How does a small protein take hold of a surface crowded with charge? This site on bacterial coenzyme F420-0:L-glutamate ligase mixes many arginines and glutamates with a few nonpolar side chains, spread over strands, helices and loops. A binder has to make up for the water it strips from any charged group it covers.

The target sequence is: MGERKESAVVNVDLIAVPLERAIEPGDDLGALLAAALEKKDGDVQAEDVWLVCRKVVSKAEGRIVRLSAVEPSERARRFAREFGKDPAVVELALREAREIVRMERGHLITATGPGWVCANSGVDRSNQNAEGYATLLPEDADASARRLRRRLESCLDVAPAVLVSDTFGRPWRLGQIDVAIGAAGLEVLDDLSGHADWSGRVLEHTCAAVADQLAAAAGLLMRKDAGTPAVLVRGFPYKAGDGRAADLVRPREDDLFR

The starting minibinder, 84 residues long, is: MIKVSREDLKTEEGLERFLEAFEAEAEKMEGALVWTLRFEPEGVALWVRLDPFREEPFTPEELEEFIRRAKRDLRELVEDYLKR

Predicted complex (target, then binder):
Amino acid sequence: MGERKESAVVNVDLIAVPLERAIEPGDDLGALLAAALEKKDGDVQAEDVWLVCRKVVSKAEGRIVRLSAVEPSERARRFAREFGKDPAVVELALREAREIVRMERGHLITATGPGWVCANSGVDRSNQNAEGYATLLPEDADASARRLRRRLESCLDVAPAVLVSDTFGRPWRLGQIDVAIGAAGLEVLDDLSGHADWSGRVLEHTCAAVADQLAAAAGLLMRKDAGTPAVLVRGFPYKAGDGRAADLVRPREDDLFR
Amino acid sequence: MIKVSREDLKTEEGLERFLEAFEAEAEKMEGALVWTLRFEPEGVALWVRLDPFREEPFTPEELEEFIRRAKRDLRELVEDYLKR
Repeated sequence: MGERKESAVVNVDLIAVPLERAIEPGDDLGALLAAALEKKDGDVQAEDVWLVCRKVVSKAEGRIVRLSAVEPSERARRFAREFGKDPAVVELALREAREIVRMERGHLITATGPGWVCANSGVDRSNQNAEGYATLLPEDADASARRLRRRLESCLDVAPAVLVSDTFGRPWRLGQIDVAIGAAGLEVLDDLSGHADWSGRVLEHTCAAVADQLAAAAGLLMRKDAGTPAVLVRGFPYKAGDGRAADLVRPREDDLFR
Repeated sequence: MIKVSREDLKTEEGLERFLEAFEAEAEKMEGALVWTLRFEPEGVALWVRLDPFREEPFTPEELEEFIRRAKRDLRELVEDYLKR
């Protein structure tokens, strides 16, 4: 782990990596992303961070469910009827939840995976008619990120950092923001405690969620209407390491709001 | 925190005790409330807390409705959990 250079000024580039087709279950996502970069005449650098949206990771990993194949429970049907929701989506959200955080007034907030608190367990309905599909979160997005990193290394002969991202709302603030749900090749937190700031004052309790900062920046280029499932972040001096996005989850006993 | 084993929840008596414990906890609290239910392999854990997103406490009618809906939802969620 390298020490952060004081007062260094860096430039950070965001580079879109578009795909020309929809991802299907079983696709080799790493190879497709590598090929897309090569087609763009882009190079890859070891210090690059690849931001890959959860939706294509979920699709490649077969985390797709045909909504017509879901048989909703009576609880899911009642909630859906009362609040104008899709009962199949409610059912999937309940099945994926390890914890029901809030279930009222049409809001279903759950905790899934290592503790992702989000709406509907991250279940994302396809933009199709009544016979559409939903995608679920990856079973282990940190493992997904590690597999992607290994595959990108195999294809590109360099091992960049990889983050898998999704968009979440959050309390007290309007809008959704991209956050990291999987990580490989980098530390996800940057603890600045004990470092001097610009004026020489020693920082206390300053710990940056670097992975989420990178996900949010890449989100500026990620198109929700498809076509840009990945973004390279170049020039950011991240700390290489084995951090997991799961490490960003606050322990339940420390949660002031649940 | 109300923690109940899977085995206790498999009986109607155990399920009723769980729901009654929820109701008792909710009735002791002053404020607007929310519940959180966590599923574990060996049982469930339930919290009843003040809702940080509401300033006004429940009226008696709102509390009654909150409890009624929560008991119905909790029963169904536990019944589904037991099928897993």

All structures and changes in binding described here come from computation, with nothing measured at the bench. Each design makes one change to the binder and is compared with the reference, meaning the best design so far, which at first is the starting sequence.

What does D73Y do in the binder's third helix?

It is predicted to be damaging. D73 forms a salt bridge with the target's R78, whereas the tyrosine lies against target F79 and M103. Binder R72 gains a salt bridge, but binder D51 loses one and T36 loses a hydrogen bond. The new aromatic contact apparently does not repay these polar losses, so D73 stays.

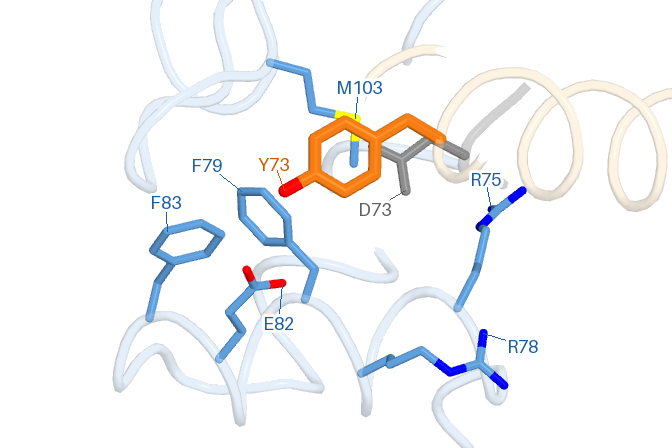
D73Y is shown with the old side chain in gray, the new one in orange and target residues, including R78, F79 and M103, in blue. These views use one predicted model apiece and draw its polar contacts as dashes; some don't hold up in repeat predictions, and the text doesn't count them.

How does D51A, in a binder loop, fare?

The modelled interaction gets weaker. D51 pairs with the target's R102 while lying near its like-charged E104, and alanine makes no lasting contact. Nearby, binder F53 leaves target P171 and W172 for R105. The aspartate may therefore help position the loop as well as supply a charge.

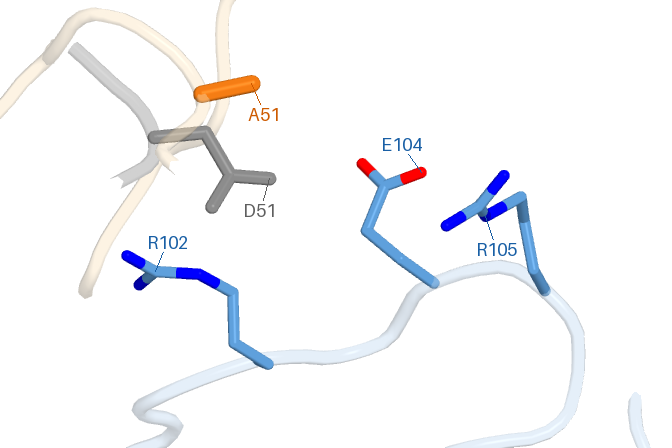
D51A is shown beside target R102, E104 and R105.

What follows from R69Q in the third helix?

This change is expected to enhance affinity, and the design becomes the reference. R69 has a salt bridge to the target's E82, while glutamine has no regular partner. Binder E76 and D80 also come near acidic target residues, and binder W35 loses touch with target M103. These contacts do not explain the gain.

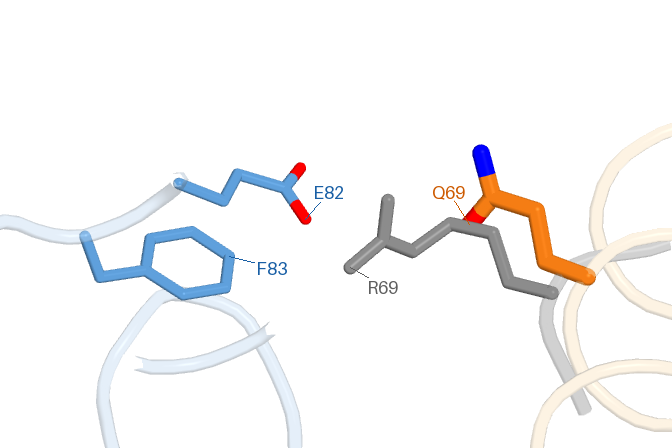
R69Q appears with target E82 and F83.

And F39M, in the binder's second strand?

It is predicted to be strongly deleterious. Either residue makes a backbone hydrogen bond with the target's R98, but only phenylalanine rests on target I100. Binder L77 also parts from target L94. A flexible methionine seems a poor substitute for a broad, rigid ring on this nonpolar patch.

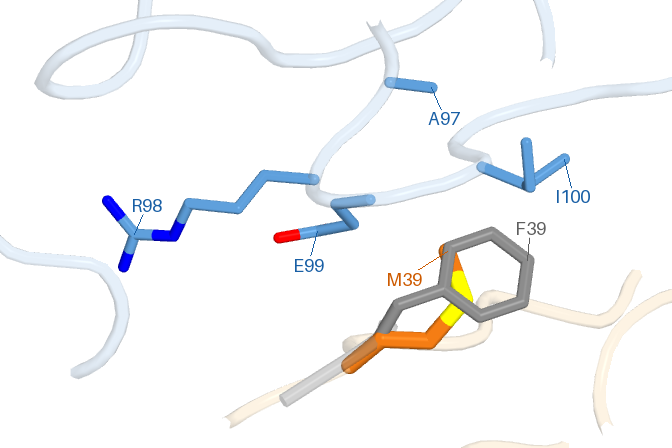
F39M is drawn with target A97, R98, E99 and I100.

What comes of reversing a charge in the third strand with R49D?

Affinity is expected to fall. R49 lies against the target's R258, while the shorter aspartate hardly reaches that residue or target R252. The hydrogen bond from binder T36 and the salt bridge from binder D51 disappear too. Although an acid looks suited to these arginines, reach probably counts for more.

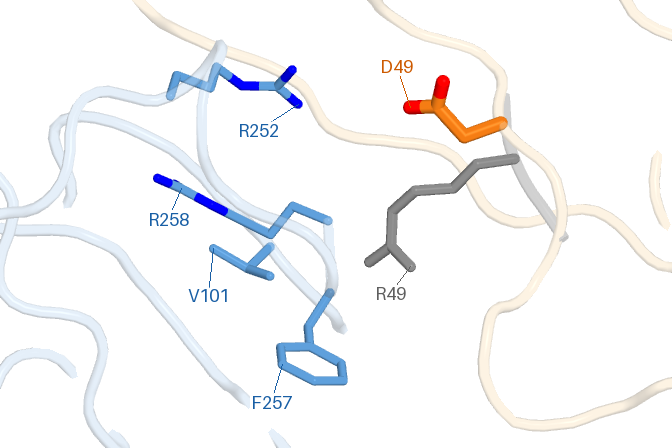
R49D is shown among target V101, R252, F257 and R258.

How does T36S affect the second strand?

The change is predicted to be advantageous, and it joins R69Q in the reference. Serine keeps the hydrogen bond to the backbone of the target's V101 and sits against that residue, where threonine leans on target E99. Shedding a methyl group may let the strands fit more comfortably, though the contacts differ little.

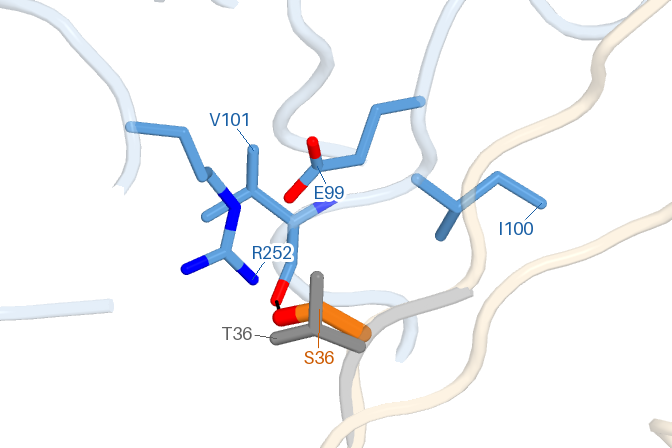
T36S appears alongside target E99, I100, V101 and R252.

What is the effect of F53P in the loop?

It is predicted to be deleterious. F53 rests on the target's P171 and W172, whose rings offer good surfaces for an aromatic side chain. Proline gives these up and merely grazes target R102. Binder D51 gains a salt bridge to target R105, which appears to be insufficient compensation.

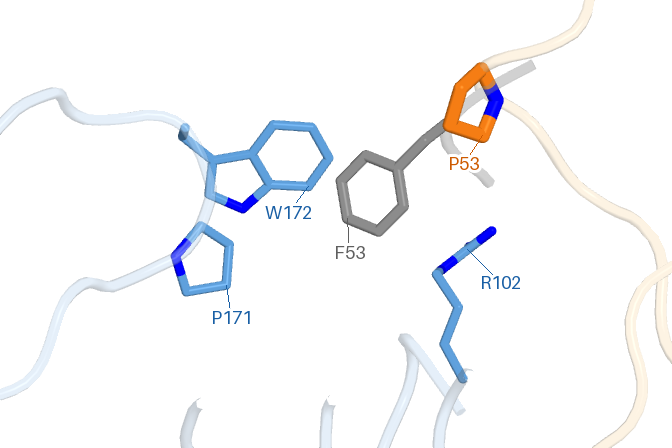
F53P is drawn with target R102, P171 and W172.

What about W35Y, an exchange of aromatics in the second strand?

The result is a weaker modelled interaction. Tryptophan covers the target's I100, whereas tyrosine only brushes target I100, V101 and R102. The larger indole probably spans a distance that a single ring cannot.

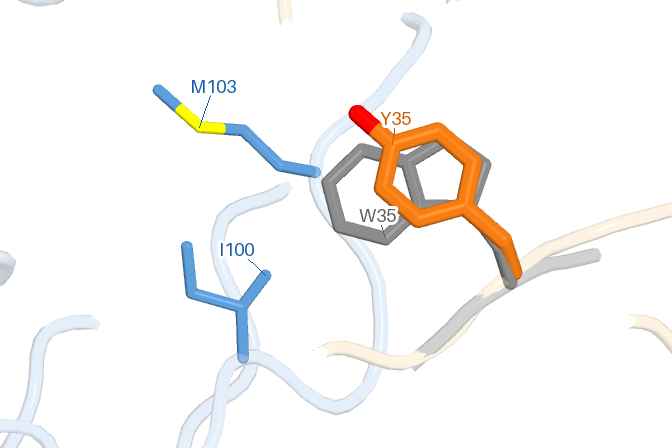
W35Y is shown next to target I100 and M103.

How does the third helix take the charge reversal D80K?

The change is predicted to be severely damaging. D80 lies near the target's E91, so lysine might seem to turn repulsion into attraction. Yet the design cannot be placed reliably on the target, leaving no new contacts to interpret, and the old ones do not account for the loss.

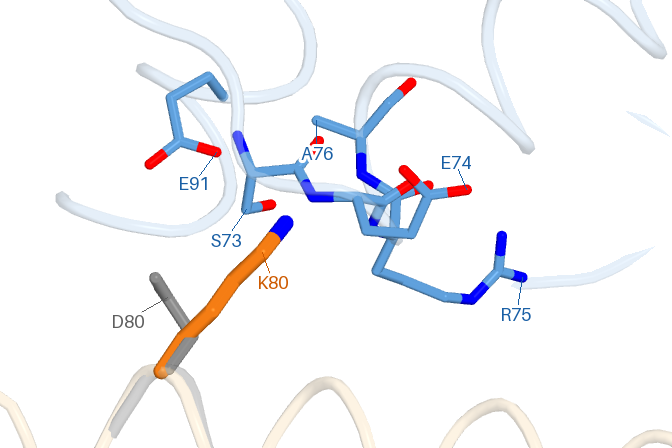
D80K is laid onto the reference's pose, with target E74, R75 and E91 among the residues drawn.

What happens with W47K in the third strand?

This is expected to reduce affinity. Tryptophan lies against the target's R252, a pairing that aromatic faces and arginines often favor. Lysine puts a positive charge there instead, although it also touches target R258 and hydrogen bonds to its backbone. Binder S36 loses its bond to target V101, and binder R38 its salt bridge to target E99, so repulsion and looser strand contacts may both contribute.

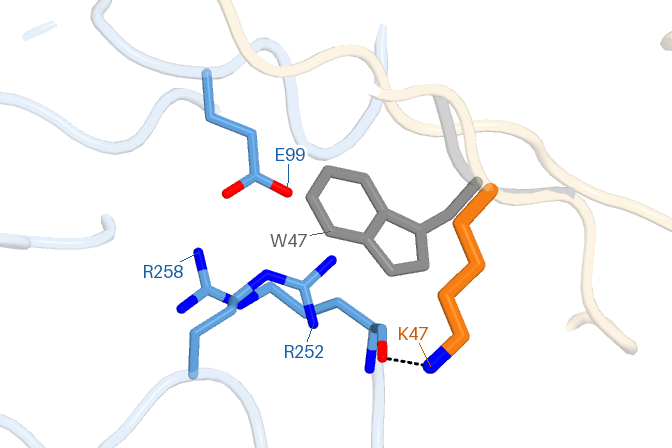
W47K appears with target E99, R252 and R258.

Back in the second strand, how does F39L compare?

The modelled interaction gets much weaker. Like methionine, leucine preserves the backbone bond to the target's R98 but loses the contact with target I100. The hydrogen bond from binder S36 also moves from target V101 to R252. Hydrophobicity alone seems insufficient here without phenylalanine's size and shape.

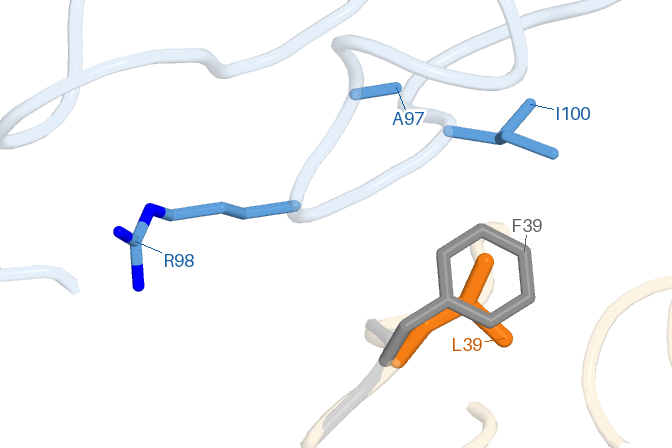
F39L is shown beside target A97, R98 and I100.

Where does L77K, in the third helix, lead?

A large drop in affinity is predicted. L77 nestles among the target's R75, L94 and I100, and with lysine no trustworthy bound arrangement emerges. A likely reason is the cost of burying a positive charge against nonpolar side chains and beside an arginine.

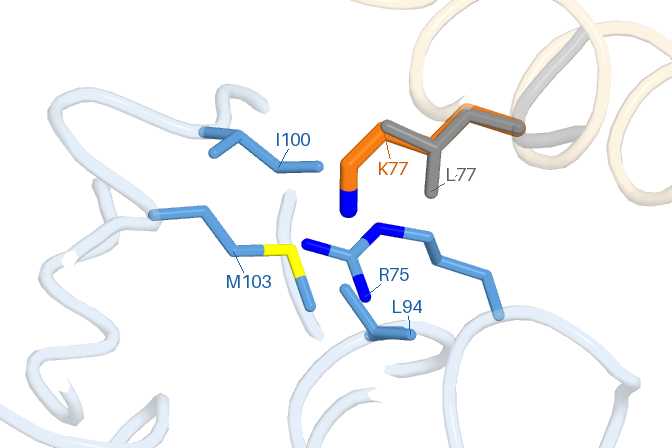
L77K is superimposed on the reference's pose, with target R75, L94, I100 and M103.

What does R49S bring to the third strand?

It is predicted to be damaging. In the current reference, R49 lies along the target's R258 and hydrogen bonds to the backbone of target F257 and R258. Serine scarcely meets R258, and binder S36, D51 and F53 lose contacts with target V101, R102 and P171, respectively. As with aspartate, the side chain is probably too short.

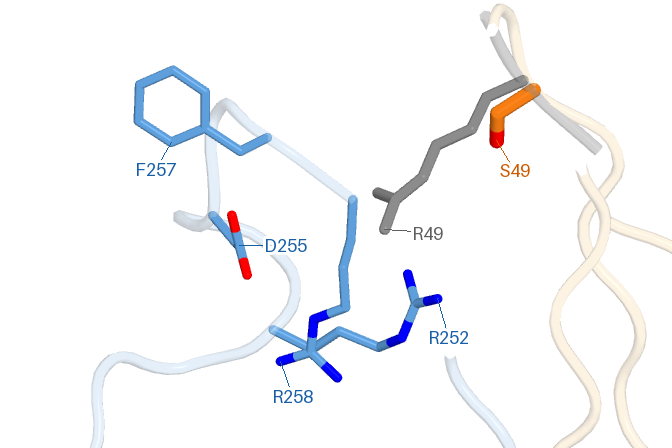
R49S is drawn with target R252, D255, F257 and R258.

How does the loop respond to F53E?

The change is expected to reduce affinity sharply. Glutamate forms a salt bridge with the target's R105 but abandons target P171 and W172. Taken with the proline design, this suggests that covering those rings is worth more than an added ion pair, which must compete with water.

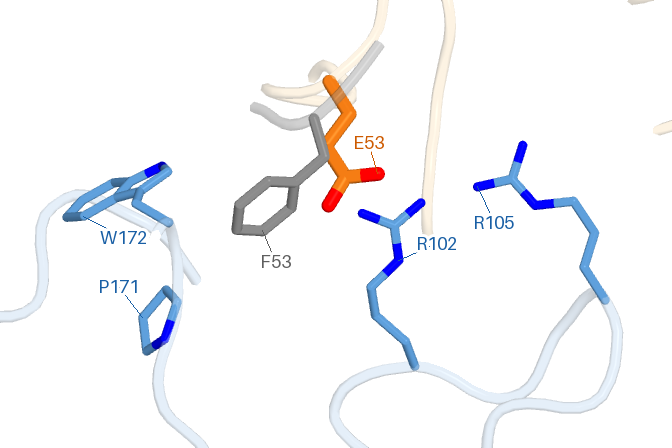
F53E appears among target R102, R105, P171 and W172.

What results from E76Y in the third helix?

It is predicted to be highly deleterious. E76 touches the target's R75 and forms a salt bridge with its R78, despite the nearby target E74. Tyrosine lies against E74 and R75 but cannot supply the ion pair, and binder R72 and L77 lose contact with target R78 and L94, respectively. The acid may help seat the whole helix.

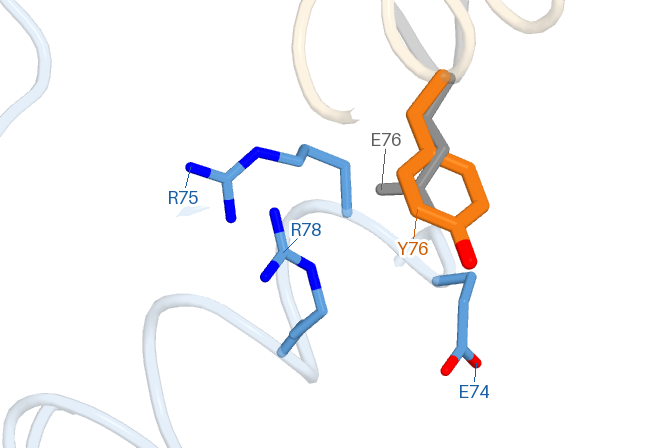
E76Y is shown with target E74, R75 and R78.

And V34W, in the second strand?

Predicted affinity goes down. Valine and tryptophan both rest on the target's R102, so the added bulk finds no new partner. Meanwhile binder S36 trades its hydrogen bond to target V101 for one to R252, and binder F53 comes away from target P171. The large ring may be nudging its neighbors out of place.

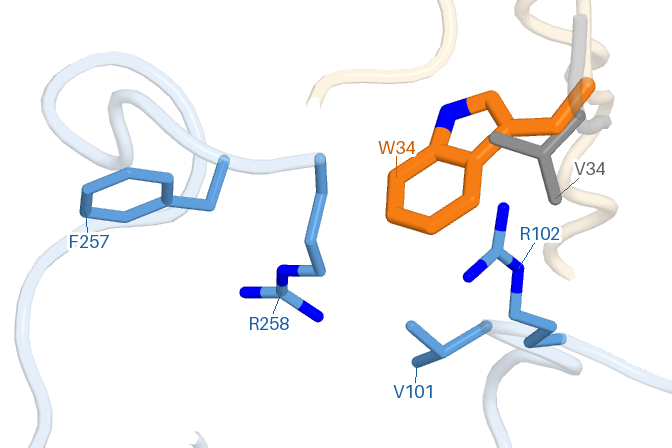
V34W is drawn beside target V101, R102, F257 and R258.

What does L37Y do in the same strand?

The modelled interaction becomes far weaker. L37 makes a backbone hydrogen bond with the target's I100, and the tyrosine design has no dependable placement on the target. Since tyrosine offers the same backbone groups, that contact alone does not explain the result, though the larger side chain might distort the strand or its packing within the binder.

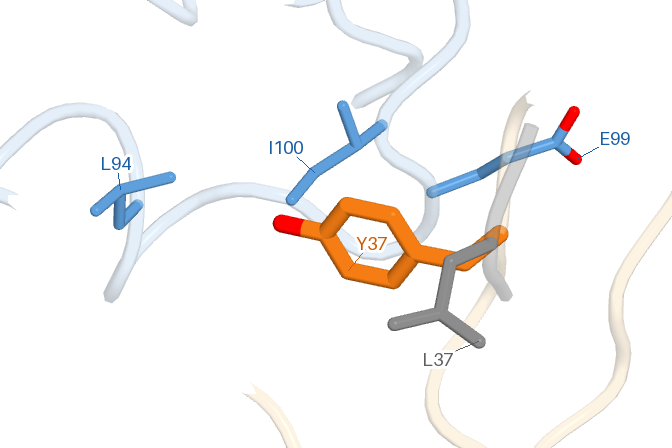
L37Y is overlaid on the reference's pose, with target L94, E99 and I100.

Which design comes out best overall?

It is R69Q+T36S, whose modelled interaction is much stronger than that of the start and whose interface is predicted with confidence. Its sequence is: MIKVSREDLKTEEGLERFLEAFEAEAEKMEGALVWSLRFEPEGVALWVRLDPFREEPFTPEELEEFIRQAKRDLRELVEDYLKR

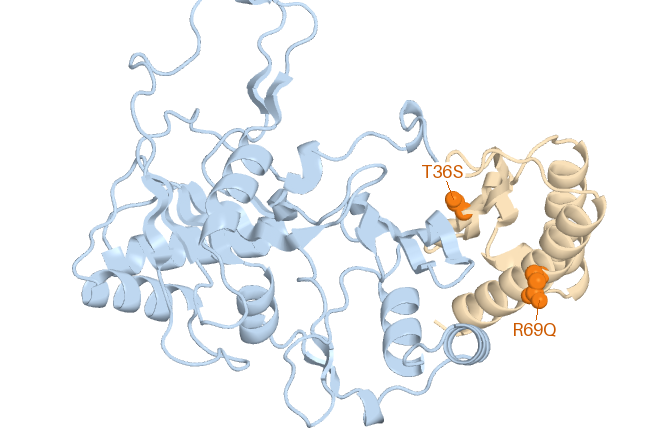
The whole final complex is shown with the target in pale blue, the binder in pale orange and the side chains changed by R69Q+T36S as orange spheres.

What, then, does this target want from a binder?

The predictions favor a strand that pairs with the target's backbone, with binder L37 and F39 bonding to target I100 and R98, and a small S36 bonding to target V101. Around it they favor closely fitted nonpolar side chains: binder W35, F39 and L77 on target I100, binder F53 on target P171 and W172, binder W47 on target R252, and a compact binder V34 on target R102. Acids are preferred at binder positions 73 and 76, facing target R75 and R78, and at 51, facing target R102. The binder's long R49 reaches the backbone at the target's end, while glutamine is favored over arginine at binder position 69.

The predictions disfavor shrinking or replacing the aromatics, shortening binder R49, adding bulk at binder positions 34 and 37, putting lysine at 77, and removing the paired acids. They also caution against judging by charge alone, since binder R49 and D80 each sit near a like charge, yet reversing either is expected to reduce affinity.